# A nanobody against a molybdopterin synthase sulfur carrier subunit

The surface this nanobody covered on its target, a molybdopterin synthase sulfur carrier subunit from Chloroflexota, ran from exposed strands across a loop to one face of a helix. It offered backbone hydrogen-bonding groups, greasy side chains and scattered charges.

Target sequence: MHLPAFCTPFGIIGGHQPPSRRVVLNITLRLFAGYRERVGQSVLELTMPDGATVGSVAQMVFERYPGLIGTPNALVIAVNQEYQQHDYALSDGDEVALIPPVSGGRDD

Starting nanobody: QVQLVESGGGLVQAGGSLRLSCAASGSTSSPYWMGWYRQAPGKQRDFLAVIFGGGSTEYADSVKGRFTISRDNAKNTAYLQMNSLKVEDTAVYYCAALDPDNPRRLYWGQGTQVTVSS

Predicted structure:
């Protein structure tokens, strides 16, 4: 059995310090349906500043890829398969899913 | 190669203000985001503020209400207006920018010293 190395392996010597916050966050953005088609990728890896939120990712994506359906302010977003509000602060390694609005109110 | 050059640092009395600039050169594309960080001696580099291409911003709690980030996309330049400065704000201030062509590549400036005296 190997003890977990989930804490900081960077040789914190003689100290009881909380885990260091990262200077930047690396997140994985998952895109579905029309978003995947418009962006051309189902997965996009992004480097974000520490303190980035769900809302900041949505805004950045909509600015970079005009013509996505919906509005960044009202978009439904999941982080690690759980819906989150736009002011939710992201952590390094988070998987963020942008969920397109139901355009199919027309599923008629 | 993209270079980031910070300017505007210096010595200021507590309660005073400074405006930092970060100019990006060597690229014609606007960065996805530009941000400001600082590092006091013996401490890790801390996030302060970020501005995205569309103008949205985020701030660390420690500087909300005192610092304001802005950018001029035509000049690829970010600014940090620092008001109500405290001795604890003494640090080297660094600019960061995300590569517009590779959203995983981050550029850093060399830093500008800000010293706040009481």
């Amino acid at each position: 059995m190997h003890l977990p190395a989930f804490c900081t392996p960077f040789g914190i010597i003689g100290g009881h310090q909380p885990p260091s916050r990262r200077v930047v966050l690396n997140i994985t953005l998952r895109l579905f349906a029309g978003y995947r088609e418009r962006v051309g990728q189902s997965v996009l890896e992004l480097t974000m500043p520490d303190g980035a939120t769900v809302g900041s990712v949505a805004q950045m994506v909509f600015e970079r890829y005009p013509g996505l359906i919906g509005t960044p302010n009202a978009l439904v977003i999941a982080v690690n398969q759980e819906y989150q509000q736009h002011d939710y602060a992201l952590s390094d390694g988070d998987e963020v899913a942008l969920i397109p609005p139901v355009s199919g109110g027309r599923d008629d | 190669q993209v270079q980031l050059v910070e300017s505007g640092g210096g010595l200021v009395q507590a309660g005073g203000s400074l405006r930092l600039s970060c100019a990006a050169s060597g690229s014609t594309s606007s960065p996805y985001w530009m941000g400001w960080y600082r590092q006091a001696p013996g401490k890790q580099r801390d996030f302060l503020a970020v501005i995205f291409g569309g103008g949205s911003t985020e701030y660390a709690d420690s500087v909300k209400g005192r610092f304001t980030i802005s950018r001029d996309n035509a000049k690829n330049t970010a600014y940090l207006q620092m008001n109500s400065l405290k001795v604890e704000d003494t640090a080297v201030y660094y600019c960061a920018a995300l590569d517009p062509d590779n959203p995983r590549r981050l550029y850093w400036g060399q830093g500008t010293q800000v010293t706040v005296s009481s």

Both chains are numbered sequentially, without an antibody numbering scheme. All structures and effects on binding here came from prediction, not measurement.

At the start, the binder's framework covered target Val23, Pro49 and Asp50. Its CDR1 and CDR2 loops spanned target Met48 and Pro49 and reached the helix from Ser56 to Arg64, while CDR3 followed the target strand from Glu45 to Thr47. Each trial mutated the parent, the best design up to that point.

## The helix face and its neighbours

Trial 1 combined p.Tyr32Asn, p.Gly53Arg and p.Arg105Phe. Binder Tyr32 had rested on target Met60 and hydrogen-bonded to Arg64, Gly53 had grazed Glu63, and Arg105 had lacked a steady partner. Predicted affinity improved, making this the parent. In a shifted pose, Asn32 kept Met60, Arg53 brushed Glu63 and Phe105 brushed Thr47. Binder Trp33, Leu98 and Arg104 gained contacts, so the benefit may have come from better seating overall.

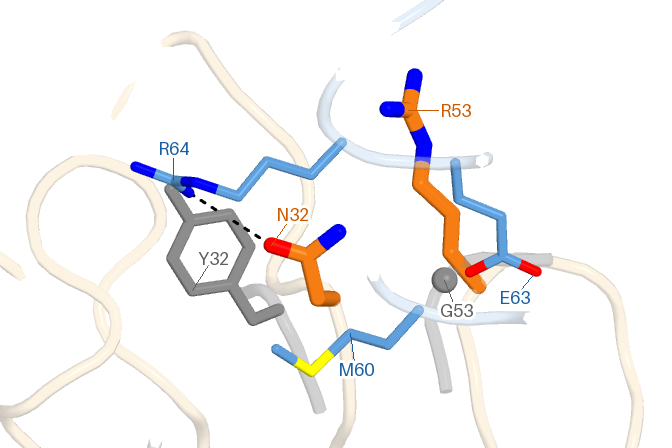
Mutations p.Tyr32Asn and p.Gly53Arg near target Met60, Glu63 and Arg64, with old side chains gray, new ones orange and target residues blue. Dashes in these pictures mark polar contacts in a single prediction; only those that persist from model to model count as bonds in the text.

Trial 2 introduced p.Phe52Leu, p.Glu58Leu and p.Arg104Leu. Binder Phe52 had covered target Met48, Pro49, Ser56 and Met60; Glu58 had skimmed Gly51 and Ser56; Arg104 had met Glu45 and Thr47. With these mutations, predicted affinity fell sharply, and no reliable pose emerged. Leucine may have been too small to replace the ring, though either lost charge could also have mattered.

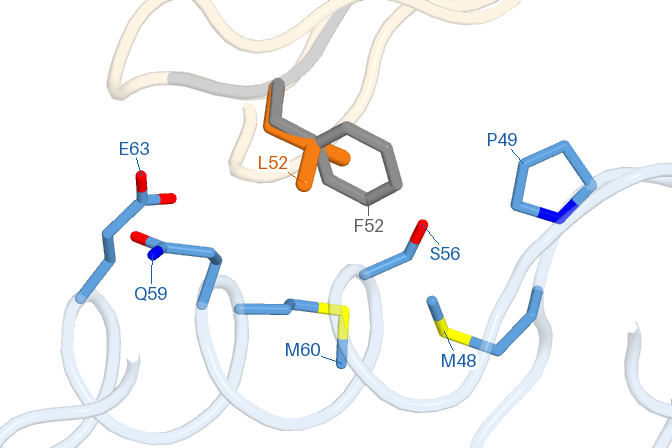
Mutation p.Phe52Leu, laid onto the parent's pose, near target Met48, Pro49, Ser56 and Met60.

Trial 3 examined p.Asn32Arg, p.Arg104Lys and p.Leu106Lys. Binder Asn32 had touched target Met60, Arg104 had lain along Glu45 and Thr47, and Leu106 had grazed Val24 and Thr47. Modelled binding was greatly diminished, and the complex could not be placed confidently. Positive charges near target Arg64 and the greasy Val24 were both plausible liabilities.

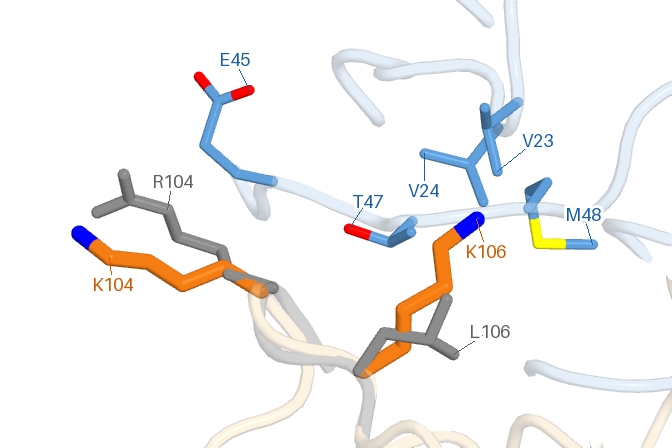
Mutations p.Arg104Lys and p.Leu106Lys, laid onto the parent's pose, near target Val24, Glu45 and Thr47.

## Along the target's strand

Trial 4 made p.Leu98Met, p.Pro103Val and p.Leu106Ala in CDR3. Binder Leu98 had contacted target Thr47 and Met60, Pro103 had touched Leu46 and Arg64 while pairing backbones with Thr47, and Leu106 had only skimmed the surface. Predicted affinity improved, and all three were carried forward. Met98 kept the same partners, Val103 added target Leu44, and Ala106 brushed Thr47. A flexible methionine or a smaller residue at 106 may have helped the loop settle.

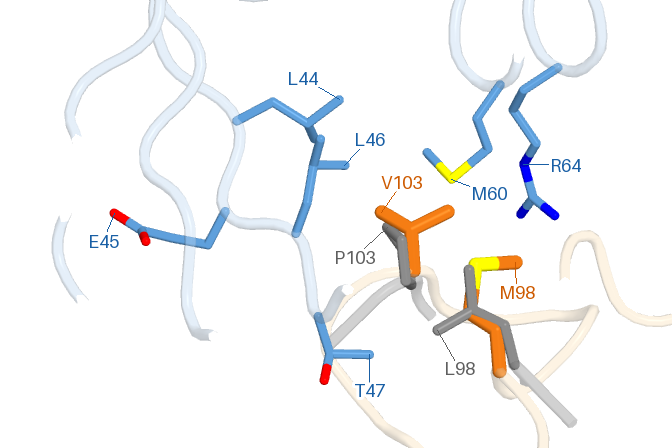
Mutations p.Pro103Val and p.Leu98Met beside target Leu44, Leu46, Thr47, Met60 and Arg64.

Trial 5 brought p.Trp33Val, p.Pro100Tyr and p.Phe105Gln. Binder Trp33 had spanned target Thr47 to Pro49 and hydrogen-bonded to the Thr47 backbone, Pro100 had bonded to Arg64 through its backbone, and Phe105 had grazed Thr47. Computed affinity dropped steeply, leaving no trustworthy pose. Valine has neither tryptophan's broad face nor its ring NH, making it a likely but unisolated cause.

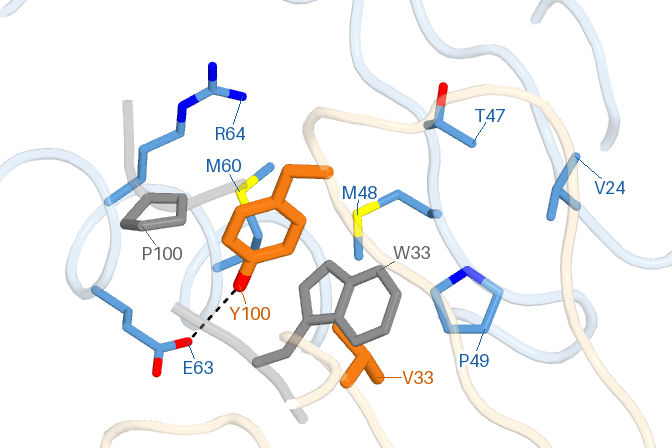
Mutations p.Trp33Val and p.Pro100Tyr near target Thr47, Met48, Pro49 and Arg64.

Trial 6 tested p.Asp101Ser and p.Arg104Thr. Binder Asp101 had lightly touched target Arg64, and Arg104 had lain against Glu45. Predicted binding was diminished, although Ser101 still brushed Arg64 and Thr104 kept Glu45 and added a backbone hydrogen bond to Thr47. Each mutation removed a charge opposite to its target neighbour's, which may have outweighed that bond.

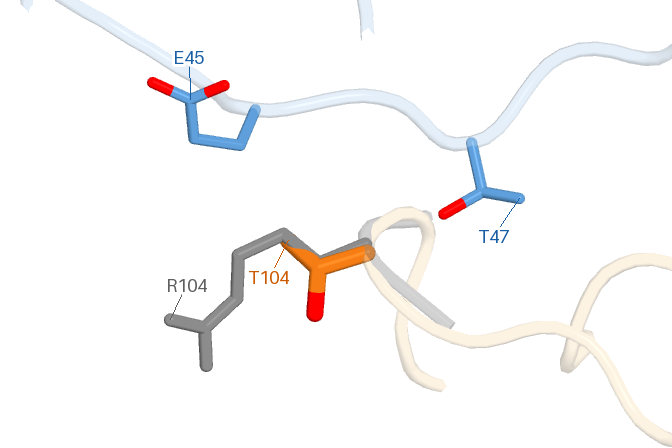
Mutation p.Arg104Thr beside target Glu45 and Thr47, with the old binder laid onto the new pose.

## Around the target's Glu63 and Arg64

Trial 7 joined p.Asn32Gly, p.Phe52Tyr and p.Gly54Leu. Binder Asn32 had touched target Met60, Phe52 had covered Met48, Pro49 and Ser56, and the Gly54 backbone had bonded to Glu63. Predicted affinity was retained, and the parent stayed. Gly32 lost contact, Tyr52 traded Pro49 for a hydrogen bond to Ser56, and Leu54 leaned on Glu63. Binder Arg53 gained a salt bridge to Glu63 while Pro100 lost its bond to Arg64, so gains and losses perhaps cancelled.

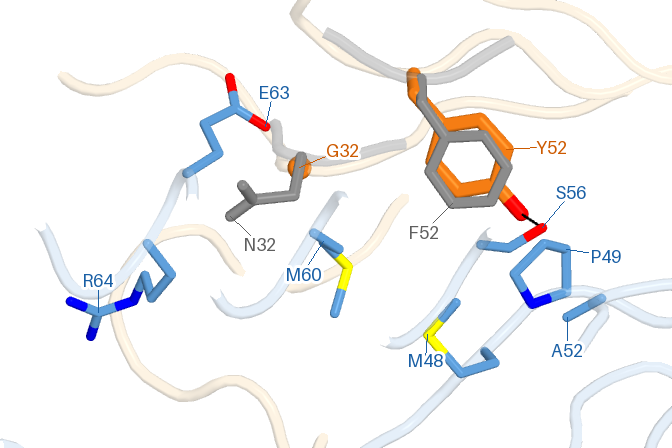
Mutations p.Phe52Tyr and p.Asn32Gly near target Met48, Pro49, Ser56 and Met60.

Trial 8 made p.Asp101Phe alone, at a binder residue that had only grazed target Arg64. Computed affinity stayed about where it was, so the mutation was not kept. Phe101 was just as marginal a contact. The charge here seemed dispensable, pointing to binder position 104 as the likelier source of trial 6's loss.

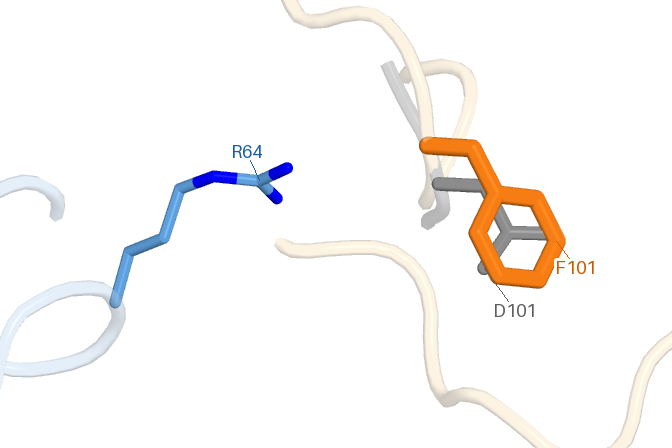
Mutation p.Asp101Phe beside target Arg64.

Trial 9 examined the reversion p.Val103Pro. Binder Val103 had contacted target Leu44, Leu46 and Arg64 and paired backbones with Thr47. Modelled binding was enhanced, giving a new parent. Pro103 gave up Leu44, but it and binder Phe105 gained backbone hydrogen bonds to Thr47. Proline's rigidity probably held the loop in a shape suited to the strand, which suggested that trial 4's gain had come from its other mutations.

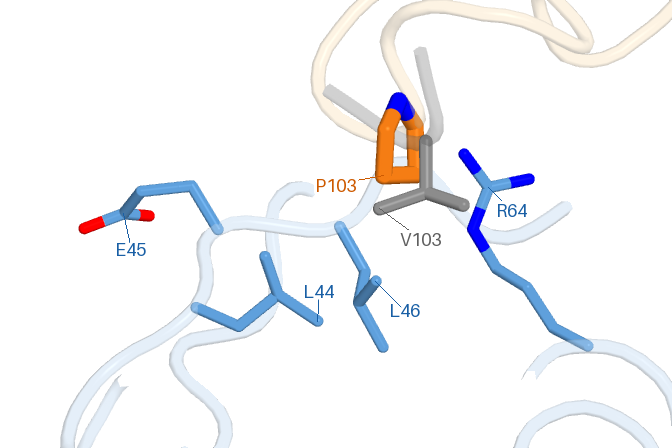
Mutation p.Val103Pro beside target Leu44, Glu45, Leu46 and Arg64.

Trial 10 introduced p.Asp99Phe, where the binder's aspartate had made slight contact with target Arg64. Predicted affinity diminished. Phe99 found no steady partner, and as the pose shifted, binder Asn32 lost Arg64 and Pro103 lost Leu46. The aspartate may have supported the loop's shape or attracted Arg64 from a distance.

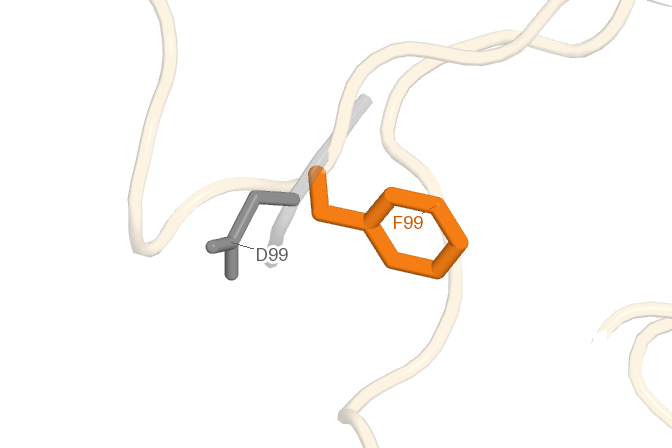
Mutation p.Asp99Phe, with no target residue close enough to be drawn.

Trial 11 paired p.Arg53Gly with p.Pro100Asp. Binder Arg53 had hydrogen-bonded to the backbone of target Glu63, and the Pro100 backbone to Arg64. Computed affinity fell a long way. Gly53 merely brushed Glu63, and although Asp100 kept the Arg64 bond, binder Asn32, Trp33 and Pro103 each lost a contact. Replacing arginine with glycine and removing a proline may have loosened both loops.

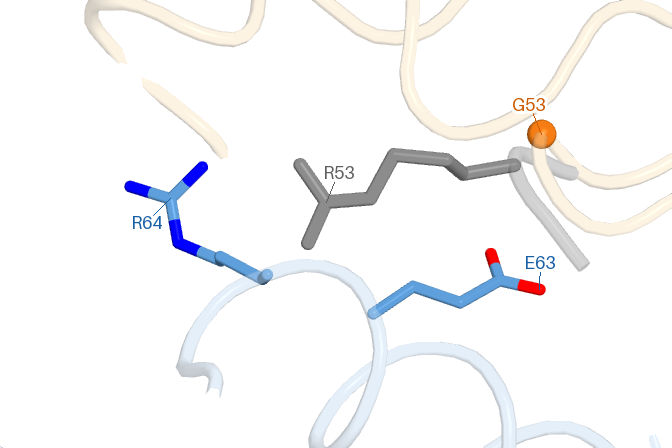
Mutation p.Arg53Gly near target Glu63 and Arg64.

## From the strand to the Met48 patch

Trial 12 examined p.Asp101Glu, p.Pro103Arg and p.Tyr107Phe. Binder Asp101 had grazed target Arg64, Pro103 had contacted Leu46, Thr47 and Arg64, and Tyr107 had no steady partner. Predicted binding was greatly diminished. Arg103 reached Gln41 and Leu44 and still paired with Thr47, while Glu101 and Phe107 made no lasting contact. Binder positions 32, 100 and 103 all let go of Arg64, perhaps through charge repulsion or the loss of proline's stiffness.

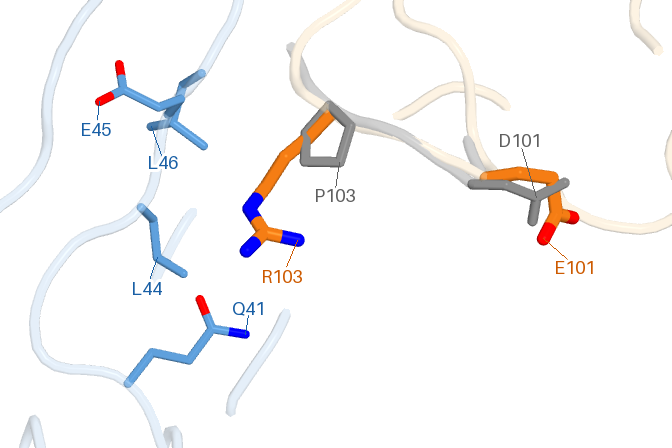
Mutations p.Pro103Arg and p.Asp101Glu near target Gln41, Leu44, Glu45 and Leu46, with the old binder laid onto the new pose.

Trial 13 combined p.Phe52Val, p.Glu58Gln and p.Asp99Glu. Binder Phe52 had covered target Met48, Pro49, Ser56 and Met60, while Glu58 had skimmed Gly51, Thr53 and Ser56, and Asp99 had grazed Arg64. Predicted affinity diminished severely, with no dependable pose. As in trial 2, losing the ring was the obvious suspect, but both trials also replaced Glu58.

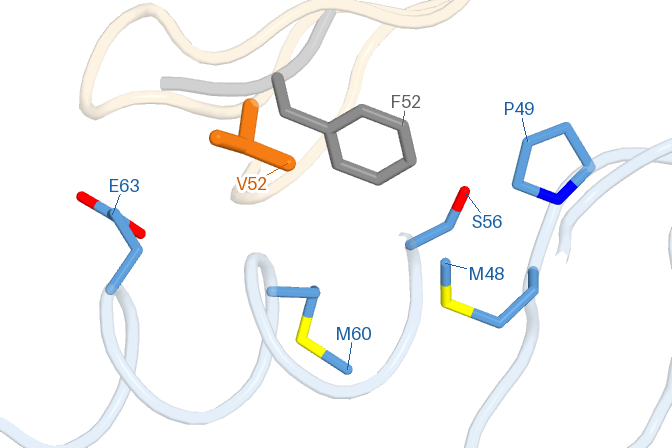
Mutation p.Phe52Val near target Met48, Pro49, Ser56 and Met60.

Trial 14 made p.Asn32Asp and p.Phe52Tyr. Binder Asn32 had contacted target Met60 and hydrogen-bonded to Arg64, and Phe52 had filled the patch between Met48 and the helix. Computed affinity rose, and this became the parent. Asp32 formed a salt bridge with Arg64, Tyr52 kept Met48, Ser56 and Met60, and binder Glu58 gained a hydrogen bond to Ser56. Charge pairing and a preserved aromatic ring plausibly suited this surface, though their shares could not be separated.

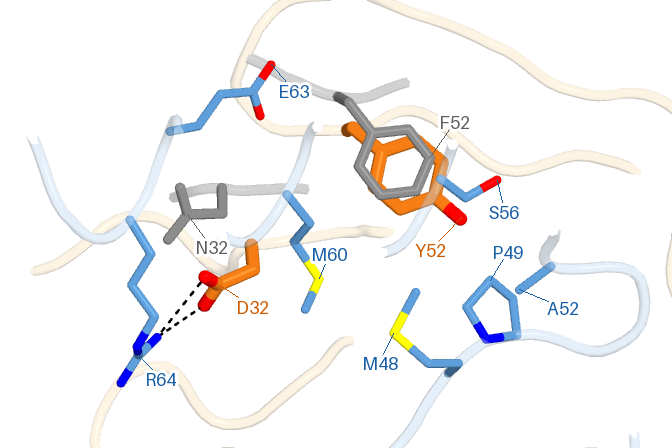
Mutations p.Phe52Tyr and p.Asn32Asp beside target Met48, Ser56, Met60 and Arg64.

Trial 15 tested p.Asp32Leu, replacing the binder residue that had rested on target Met60 and salt-bridged to Arg64. Modelled binding was essentially unaffected, and the parent stayed. Leu32 lay against both residues, and binder Arg53 gained a salt bridge to Glu63, while Gly54 and Pro100 lost backbone bonds. The bridge to Arg64 thus appeared replaceable.

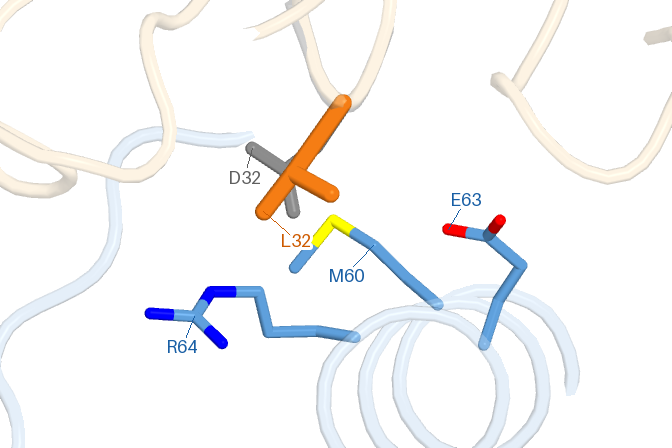
Mutation p.Asp32Leu beside target Met60, Glu63 and Arg64.

## Across the strand, Pro49 and the helix

Trial 16 brought p.Asp32Asn, p.Pro103Ile and p.Arg104Lys. Binder Asp32 had bridged to target Arg64, Pro103 had contacted Leu46, Thr47 and Arg64, and Arg104 had paired backbones with Glu45. Predicted affinity diminished greatly. Asn32 turned to Glu63, Ile103 lost Arg64, and Lys104 touched Glu45 without the backbone pairing. The grip on helix and strand probably weakened together.

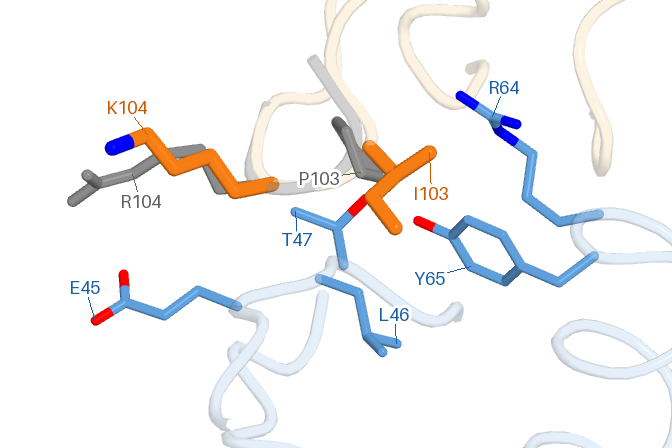
Mutations p.Pro103Ile and p.Arg104Lys near target Glu45, Leu46, Thr47 and Arg64.

Trial 17 made p.Val50Leu, where the binder's valine had sat against target Pro49. With this mutation, computed affinity fell steeply. Leu50 still touched Pro49, and binder Tyr52 even gained a hydrogen bond to Ser56, so the contacts did not explain the loss. The space may simply have suited a shorter, beta-branched side chain.

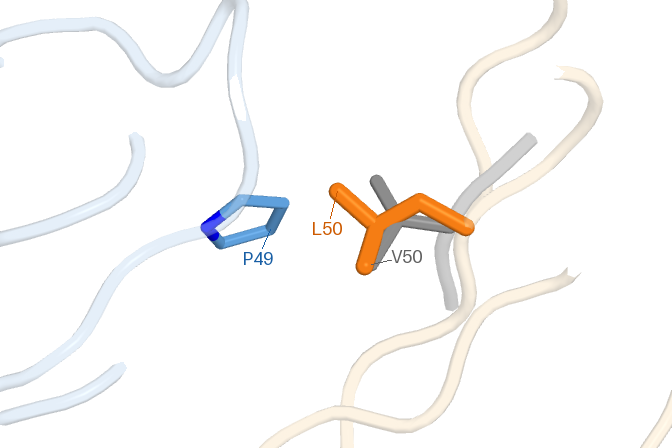
Mutation p.Val50Leu against target Pro49.

Trial 18 examined p.Arg53Gly alone. In this parent, binder Arg53 had sat close to the like-charged target Arg64. Predicted binding was diminished. Gly53 only grazed Glu63, and binder Met98 lost Thr47, although Tyr52, Pro103 and Phe105 gained contacts. Arginine's attraction to Glu63, or a backbone less floppy than glycine's, may have outweighed the repulsion.

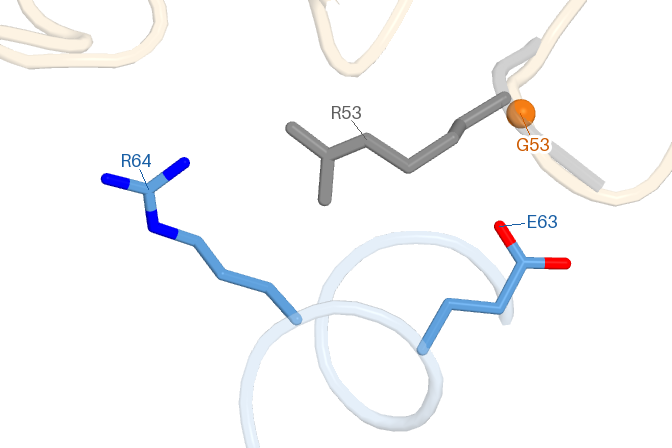
Mutation p.Arg53Gly beside target Glu63 and Arg64.

## The whole interface

The best design came from trial 14, with a confidently modelled interface and far better predicted binding than the start. It carried p.Tyr32Asp, p.Phe52Tyr, p.Gly53Arg, p.Leu98Met, p.Arg105Phe and p.Leu106Ala.

Final nanobody: QVQLVESGGGLVQAGGSLRLSCAASGSTSSPDWMGWYRQAPGKQRDFLAVIYRGGSTEYADSVKGRFTISRDNAKNTAYLQMNSLKVEDTAVYYCAAMDPDNPRFAYWGQGTQVTVSS

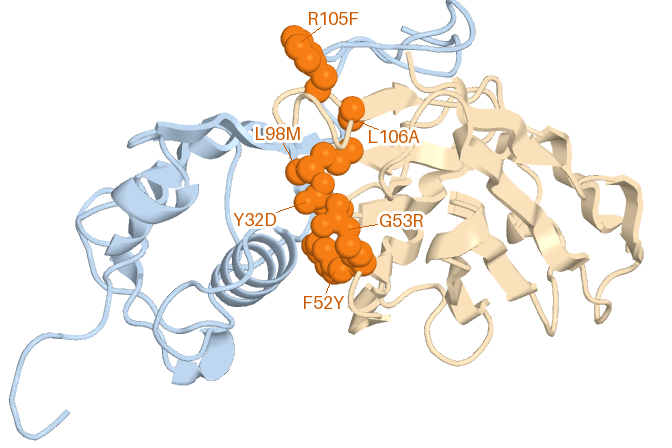
The final complex, with the target pale blue, the binder pale orange and side chains that differ from the start as orange spheres.

The predictions favored a greasy, aromatic centre over target Met48, Pro49 and Met60: binder Trp33, a ring at 52 and valine at 50, with Met98 alongside. Along target Glu45 to Thr47, they favored backbone pairing, with proline at binder 103 and, less certainly, arginine at 104. The framework's Tyr37, Phe47 and Trp108 covered target Val23, Val24, Pro49 and Asp50 but were never varied.

At the helix, the predictions favored aspartate or leucine at binder 32, arginine over glycine at 53, and keeping Asp99 and Pro100, while 101 tolerated a large change. They argued against leucine at binder 50, phenylalanine at 99 and replacing Pro103. On evidence from combined mutations only, they also argued against shrinking the rings at binder 33 and 52 or adding positive charge at 32 and 106.